Editing a minibinder against an LGFP repeat-containing protein

The target is an LGFP repeat-containing protein from Actinomycetes.

Target sequence: MTAIDDKWTQVEWIGAPADAGAGAAEGPEPDGRGRSRDYQNGSIFWSPQTGAHEVHGGIRVCYARLGGTGGFLGYPVTDETGTPDGVGRYNHFEGGSVYWTPATDAHEVHGAIRDLWASMGWERSYLGYPVSDESGSPQSRYSTFQHGRITWTPSGGAVADHSQSYGDDNVGEAV

Starting binder sequence: DYYTAGAKAAVQIGNIVTVVYDVYDPSLPDEYNVVVFEKLPSGALRVLSIKMEVKKEDLPEDVREALDQ

Computed backbone of the complex, before any changes:
Amino acid sequence: MTAIDDKWTQVEWIGAPADAGAGAAEGPEPDGRGRSRDYQNGSIFWSPQTGAHEVHGGIRVCYARLGGTGGFLGYPVTDETGTPDGVGRYNHFEGGSVYWTPATDAHEVHGAIRDLWASMGWERSYLGYPVSDESGSPQSRYSTFQHGRITWTPSGGAVADHSQSYGDDNVGEAV
Amino acid sequence: DYYTAGAKAAVQIGNIVTVVYDVYDPSLPDEYNVVVFEKLPSGALRVLSIKMEVKKEDLPEDVREALDQ
């Protein structure tokens, strides 16, 4: 029994392998560090460093968009987990985090911007949930949250600001 | 002050603001994250330092006093 199969027994809701044919078998990831398997309702990824963890739903779509294990996020280090406020979901990865709510969809946060956001209490901070992936130039990175933005520059470090509202149902206004 | 929403305590001396945040970890009940900011003219906060999971007894006296209210 592989570590992925063992994990699978603990997350029965993920369903059967996506295809009982050749594509549904557990296989190596392209980076050579680990393995994965796809299921009806998610995927399980494993490496020696991270163990086996599942990724599903909107976070799985975001993860695939960002290159999966071959992207900057690397392997998941947690299962998908509900946020304490009951509104959202998240996975932590080797190289960052992905947070999701019905209102914001799934977005990544990583690097120094993530470090500051985490220190402030993640989604429980005044910033709330991410509403965009990290963007900007190599010299000026930013991530936008429901109620503000964190910008990072090599010379100035991380800077947090405040806005009433980003990316919600109301144009530029929090309620 | 928007940055104090969700914070456990804050101490400002001049334009330097020290903010204390909960760790939100049941295994670490008396530990806090401490972020020191420079308050910029725009009102934005530039991070000067982040210290994670600091025990309450290791907090600076003025910060600890503010935390106890």
């Amino acid at each position: 029994m592989t570590a992925i199969d063992d994990k699978w027994t603990q997350v029965e809701w993920i369903g059967a392998p996506a295809d009982a044919g050749a594509g549904a078998a557990e296989g190596p990831e392209p980076d050579g560090r680990g393995r994965s398997r796809d299921y009806q309702n998610g995927s399980i990824f494993w490496s020696p460093q991270t163990g086996a963890h599942e990724v599903h739903g909107g976070i799985r779509v975001c993860y695939a968009r960002l290159g999966g294990t071959g992207g900057f996020l690397g392997y998941p280090v947690t299962d998908e987990t509900g946020t304490p406020d009951g509104v959202g979901r998240y996975n932590h990865f080797e190289g960052g985090s992905v947070y999701w709510t019905p209102a914001t969809d799934a977005h990544e946060v990583h690097g120094a911007i993530r470090d500051l956001w985490a220190s402030m209490g993640w989604e429980r901070s005044y910033l709330g949930y991410p509403v965009s992936d990290e963007s900007g130039s190599p010299q000026s990175r930013y991530s936008t949250f429901q109620h503000g933005r964190i910008t990072w520059t090599p010379s100035g470090g991380a800077v947090a600001d405040h806005s009433q509202s980003y990316g919600d149902d109301n144009v530029g206004e929090a309620v | 002050d928007y940055y104090t929403a969700g914070a456990k305590a804050a101490v400002q001396i001049g334009n330097i603001v020290t903010v204390v945040y909960d760790v939100y970890d049941p295994s670490l009940p008396d530990e806090y994250n401490v972020v020191v900011f420079e308050k910029l003219p725009s009102g934005a906060l530039r991070v000067l330092s982040i210290k994670m999971e600091v025990k309450k007894e290791d907090l600076p006296e003025d910060v600890r006093e503010a935390l106890d209210q």

All structures and effects of edits described here are computed predictions, not measurements.

In the starting design, our first incumbent, the binder's loop residue Y2 rests against the target's Y126 and H162, and F37 on its third strand meets the target's L116. Is Y2T/F37I likely to be harmful to binding? Yes, likely very harmful. The binder can no longer be placed reliably on the target. Both edits trade an aromatic ring for a smaller, branched side chain, which may remove needed packing, though their effects cannot be separated.

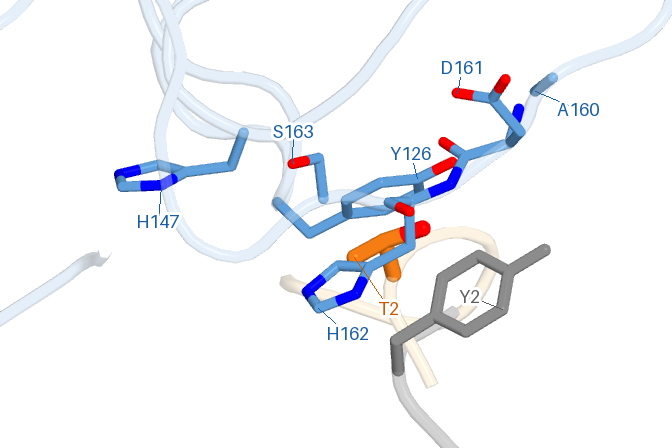
Y2T is overlaid on the incumbent's pose near target Y126 and H162, with the old side chain gray, the new one orange and target residues blue. In every panel, a dashed line is a polar contact in that particular model; the description keeps to bonds found in a majority of the models.

The binder's loop residue A5 grazes the target's Y126, while N33 on the third strand lies against the target's S119 and hydrogen-bonds to its backbone. Should A5I/N33R be considered a downgrade from the incumbent? Yes, a large predicted downgrade, with no dependable binding arrangement. Arginine may be too long to reproduce asparagine's hydrogen bond, but the bulkier isoleucine could also be responsible.

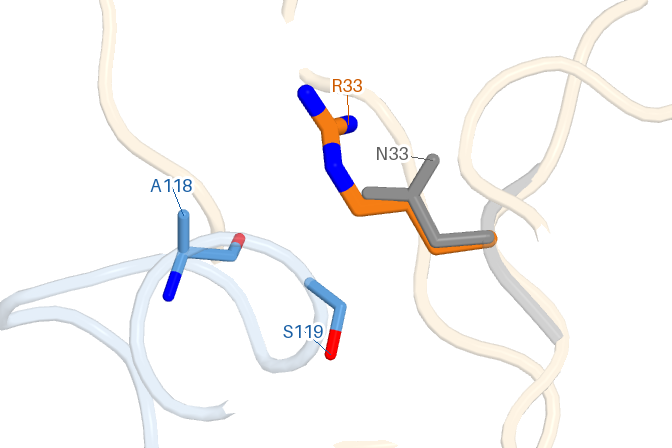
N33R is overlaid on the incumbent's pose beside target A118 and S119.

The binder's F37 touches the target's L116, and R46 on its fourth strand lies along the target's V159. Does F37W/R46E reduce binding to the target? Yes, it sharply reduces predicted binding, and the position of the binder becomes uncertain. Tryptophan might crowd L116, while glutamate shortens the side chain at 46 and reverses its charge. Either could account for the loss.

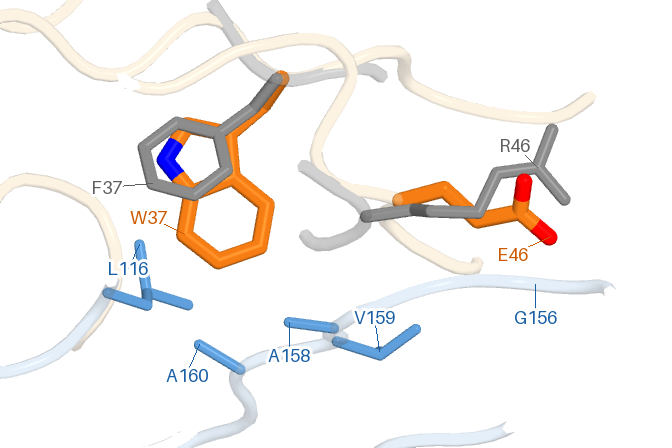
F37W/R46E is superimposed on the incumbent's pose near target L116, G156 and V159.

Next to R46 and its contact with target V159, the binder's L45 forms a backbone hydrogen bond with target A160. If you tried L45Y/R46K, what outcome for binding would you anticipate? The prediction is a steep decline, without a trustworthy complex. Keeping a positive charge at 46 is not enough in this pairing. Arginine's shape may matter, or tyrosine may fit poorly at 45.

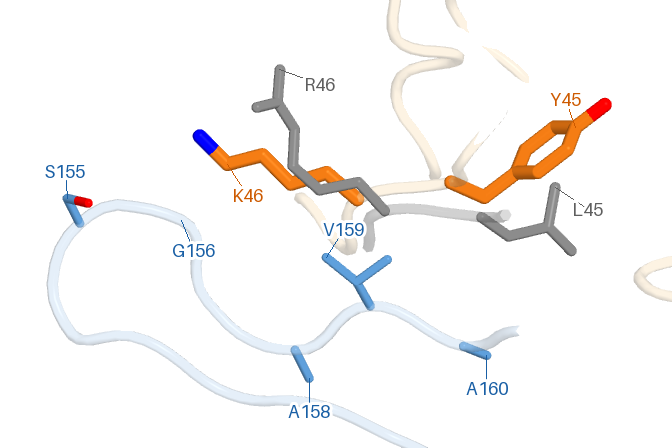
L45Y/R46K is shown with target G156, A158, V159 and A160.

On the same binder strand, V47 touches the target's L116 and A158 and pairs with A158 through a backbone hydrogen bond. Is V47P likely to be harmful to binding? Yes, likely harmful. No clear binding geometry emerges, but chemistry suggests a reason. Proline lacks a backbone amide hydrogen and restricts the chain's shape, so it is poorly suited to pairing with a target strand.

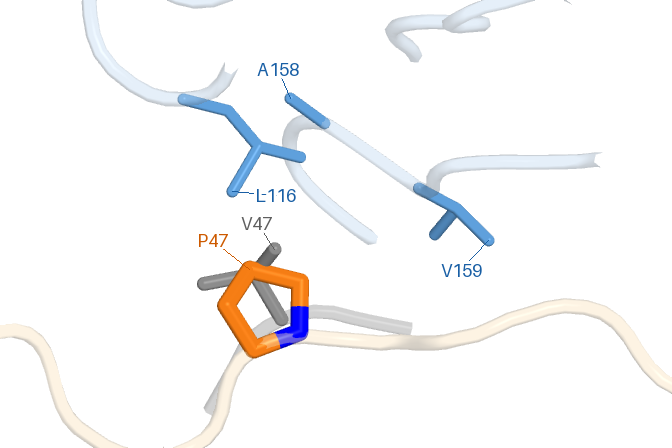
V47P appears beside target L116, A158 and V159.

V35, on the binder's third strand, only brushes the target's L116 and S119. Should the V35F design count as a downgrade from the incumbent? Yes, a severe downgrade in the prediction, which yields no reliable placement. A light contact need not mean there is space to fill, and the phenyl ring is probably too large for this spot.

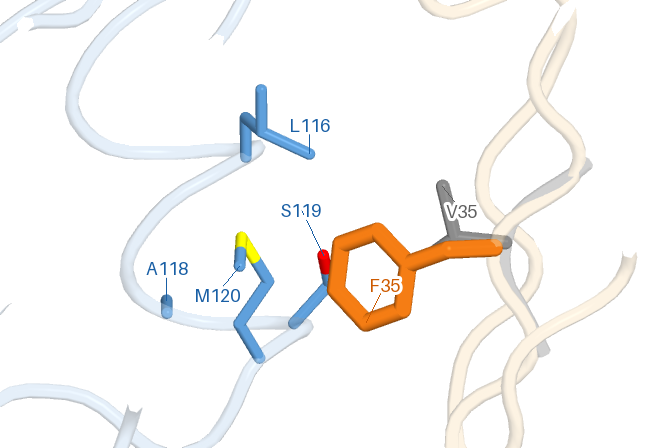
V35F is laid over the incumbent's pose near target L116, S119 and M120.

On the binder's fourth strand, A44 sits against the target's D161, and L45 shares a backbone hydrogen bond with the target's A160. Does A44N/L45F reduce binding? Yes, it reduces modelled binding. Both contacts survive, and the binder even gains a hydrogen bond from R46 to the backbone of target G156 and a contact from I50 to target D115. These contacts do not explain the decline, and the starting design remains the incumbent.

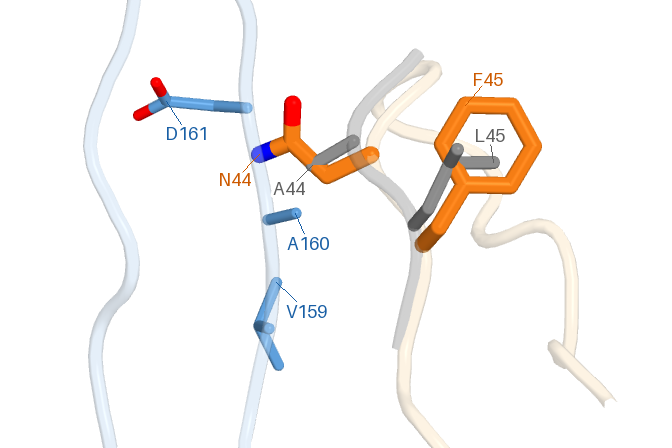
A44N/L45F is drawn with target V159, A160 and D161.

The binder's loop residue Y3 just reaches the target's Y126, while V19 on its second strand has no consistent contact with the target. What would you anticipate for binding if you tried Y3F/V19M? An improvement is predicted, and this design becomes the incumbent, carrying both edits forward. F3 now settles against Y126, perhaps because a ring without the hydroxyl fits there more easily. M19 still makes no lasting target contact, but it could help through the binder's fold, so neither edit can take sole credit.

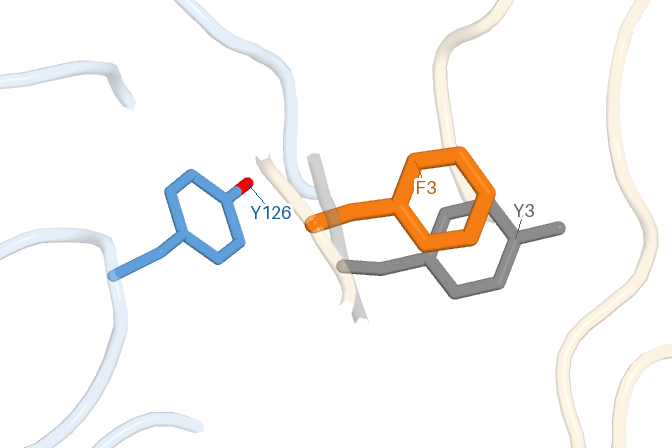
Y3F is shown next to target Y126.

In this incumbent, the binder's A44 still adjoins the target's D161. Is A44E likely to harm binding? Yes, the expected harm is large, and the complex loses its well-defined arrangement. The edit puts a longer, negatively charged side chain beside an aspartate, so repulsion and crowding are both plausible. Crowding would also fit the earlier decline with asparagine here, although that design had a second edit.

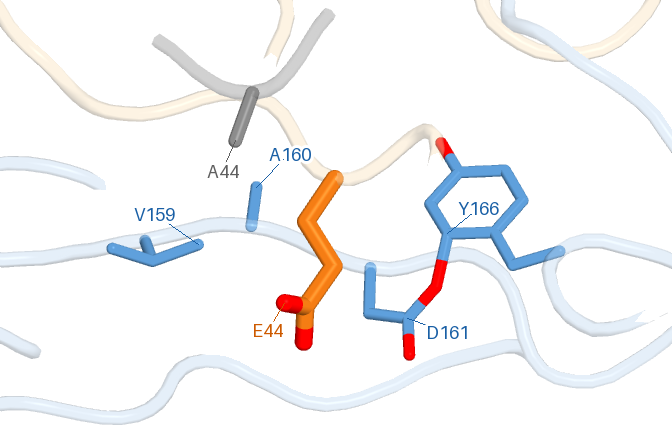
A44E appears with target V159, A160, D161 and Y166.

The binder's R46 leans on the target's V159. Would R46D be a downgrade from the incumbent? Yes, a major computed downgrade, leaving no credible placement to inspect. Aspartate is short and negative, and it probably cannot cover a valine as the long hydrocarbon stretch of arginine does.

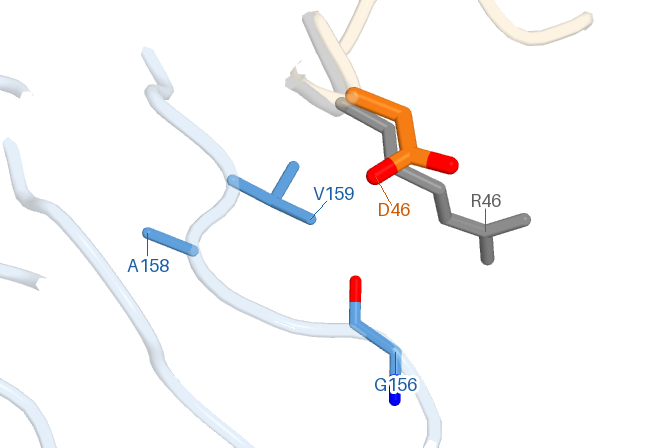
R46D is drawn beside target G156, A158 and V159.

Glutamate reaches one carbon farther than aspartate. Does R46E, at that same contact with target V159, reduce binding? Yes, predicted binding falls steeply, and again the binder finds no secure position. This edit is therefore damaging even without F37W. Both acids fare badly, as does the design containing lysine, which suggests that arginine's reach and head group may matter along with its charge.

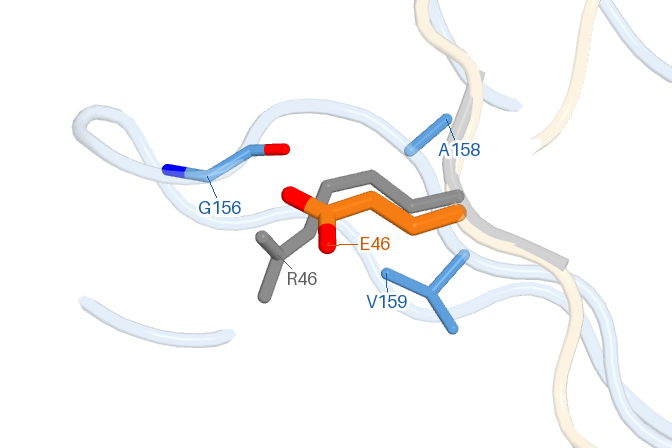
R46E is shown near target G156, A158 and V159.

The binder's N33 touches the target's S119 and hydrogen-bonds to its backbone, while F37 meets the target's L116. If you tried N33D/F37L, what would you expect for binding? A large decline is predicted, with the interface left unresolved. Aspartate resembles asparagine in shape but lacks its hydrogen-donating amide, and leucine offers less surface than phenylalanine. Either loss could matter, and this design cannot tell them apart.

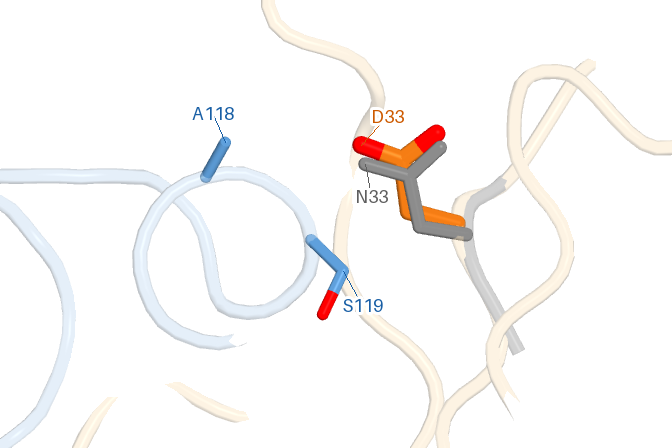
N33D is superimposed on the incumbent's pose next to target A118 and S119.

M52, on the binder's fourth strand, rests on the target's S119. Is M52K likely to be harmful to binding? No, likely beneficial, and the edit joins Y3F/V19M in the incumbent. K52 only skims the target's D115 and S119, while the binder's V35 now sits firmly against target L116. Lysine may suit this polar patch of helix because its positive charge complements D115, though such a light contact makes that explanation tentative.

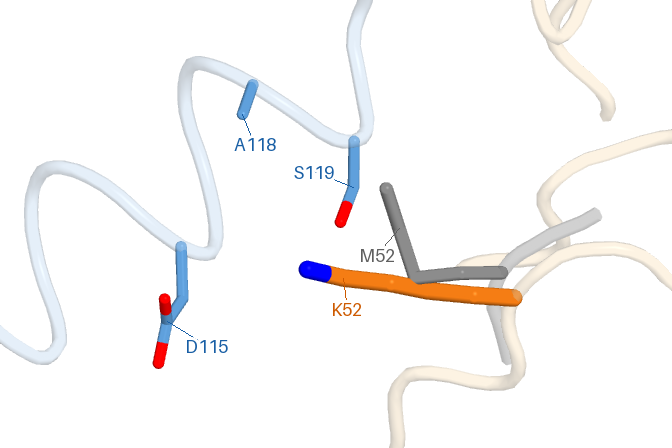
M52K appears alongside target D115, A118 and S119.

L40, on the binder's third strand, makes only glancing contact with the target's V159. Should L40F be considered a downgrade from the incumbent? Yes, it is predicted to be a large one, and no convincing complex results. As at position 35, a rigid aromatic ring may need more room than is available, either at the interface or within the binder.

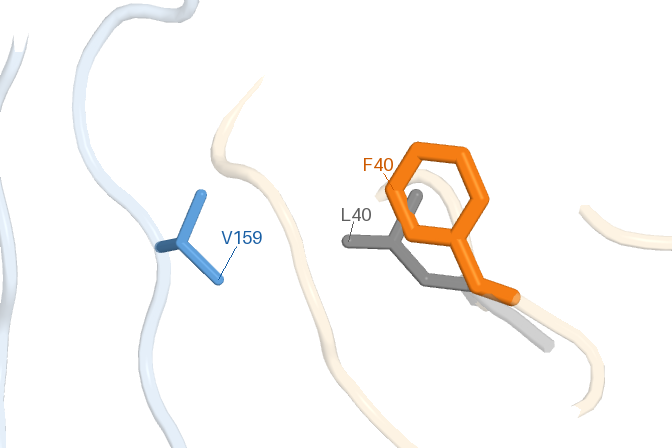
L40F is overlaid on the incumbent's pose beside target V159.

By now, the binder's A5 lies against the target's Y126 and shares a backbone hydrogen bond with it. Its V47 touches target L116 and A158 and bonds to the A158 backbone. Does A5K/V47A reduce binding to the target? No, it increases predicted binding, and both edits pass into the incumbent. K5 keeps both interactions with Y126. A47 gives up the packing against A158 but retains the backbone bond and the L116 contact, and the binder's R46 gains a hydrogen bond to the backbone of target G156.

The smaller alanine may let the strands settle together, or lysine may suit the loop better. The two edits are not tested separately, and the G156 bond is no guarantee of a gain, since it also appears with A44N/L45F.

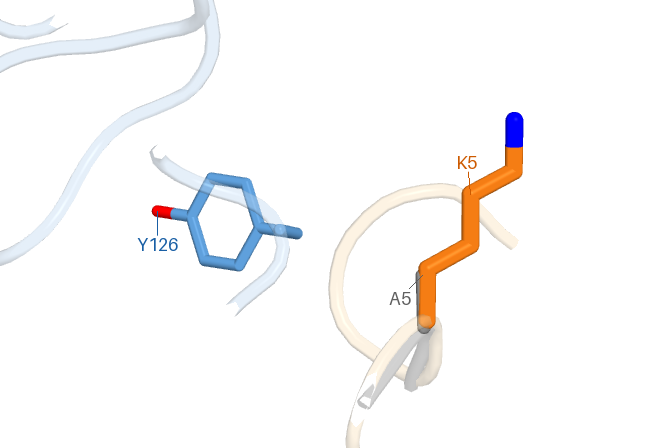
A5K is drawn with target Y126.

I50, on the binder's fourth strand, contacts the target's L116. What outcome for binding would you anticipate from I50L? Essentially no change is predicted, so the incumbent keeps isoleucine. L50 reaches target D115 and S119 as well as L116, but the wider contact brings no clear benefit. These equally sized hydrophobic side chains probably cover L116 about equally well.

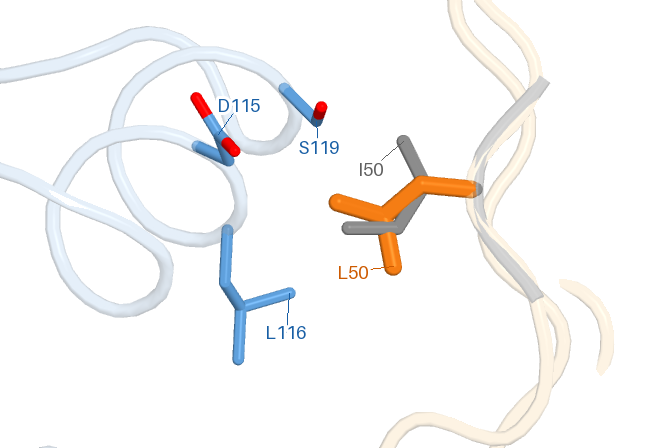
I50L is shown among target D115, L116 and S119.

In the incumbent, the binder's loop residue Y2 lies against the target's H162. Is Y2F likely to be harmful to binding? No, likely neutral, and tyrosine stays. F2 keeps the H162 contact, suggesting that the ring does the work here and the hydroxyl adds little.

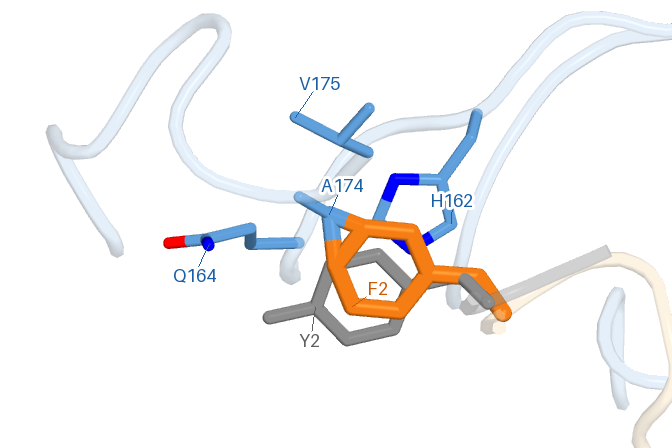
Y2F appears with target H162, Q164, A174 and V175.

The best design overall is Y3F/A5K/V19M/V47A/M52K. Its interface is modelled with confidence, and its predicted binding is far better than that of the starting design.

Final binder sequence: DYFTKGAKAAVQIGNIVTMVYDVYDPSLPDEYNVVVFEKLPSGALRALSIKKEVKKEDLPEDVREALDQ

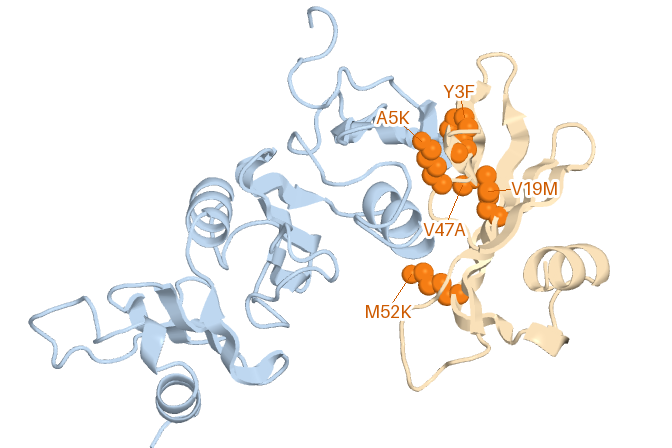
The whole final complex is shown with the target pale blue, the binder pale orange and the side chains that differ from the start as orange spheres.

For this target, the predictions favor a binder strand that pairs with target A160 and A158 through the backbone at positions 45 and 47. Along that strand they favor a small alanine at 44 beside target D161, leucine at 45, and arginine at 46 to reach target V159 and G156. Alanine is enough at 47, at least alongside K5.

Against the target's helix, the favored binder surrounds L116 with nonpolar V35, F37, A47 and either isoleucine or leucine at 50. It keeps N33 to hydrogen-bond with target S119 and places lysine at 52 near target D115, the only gain traced to a single edit. Its Y21 touches target S119 and M120, and its Y24 touches target R124, though neither position is tested. In the binder's opening loop, the predictions favor aromatic rings at 2 and 3, near target H162 and Y126, and a backbone bond from position 5 to Y126.

The predictions argue against acidic side chains at binder positions 44 and 46, proline at 47, and phenylalanine at 35 or 40. Replacing N33, F37 or L45 also looks risky, although that evidence comes only from paired edits.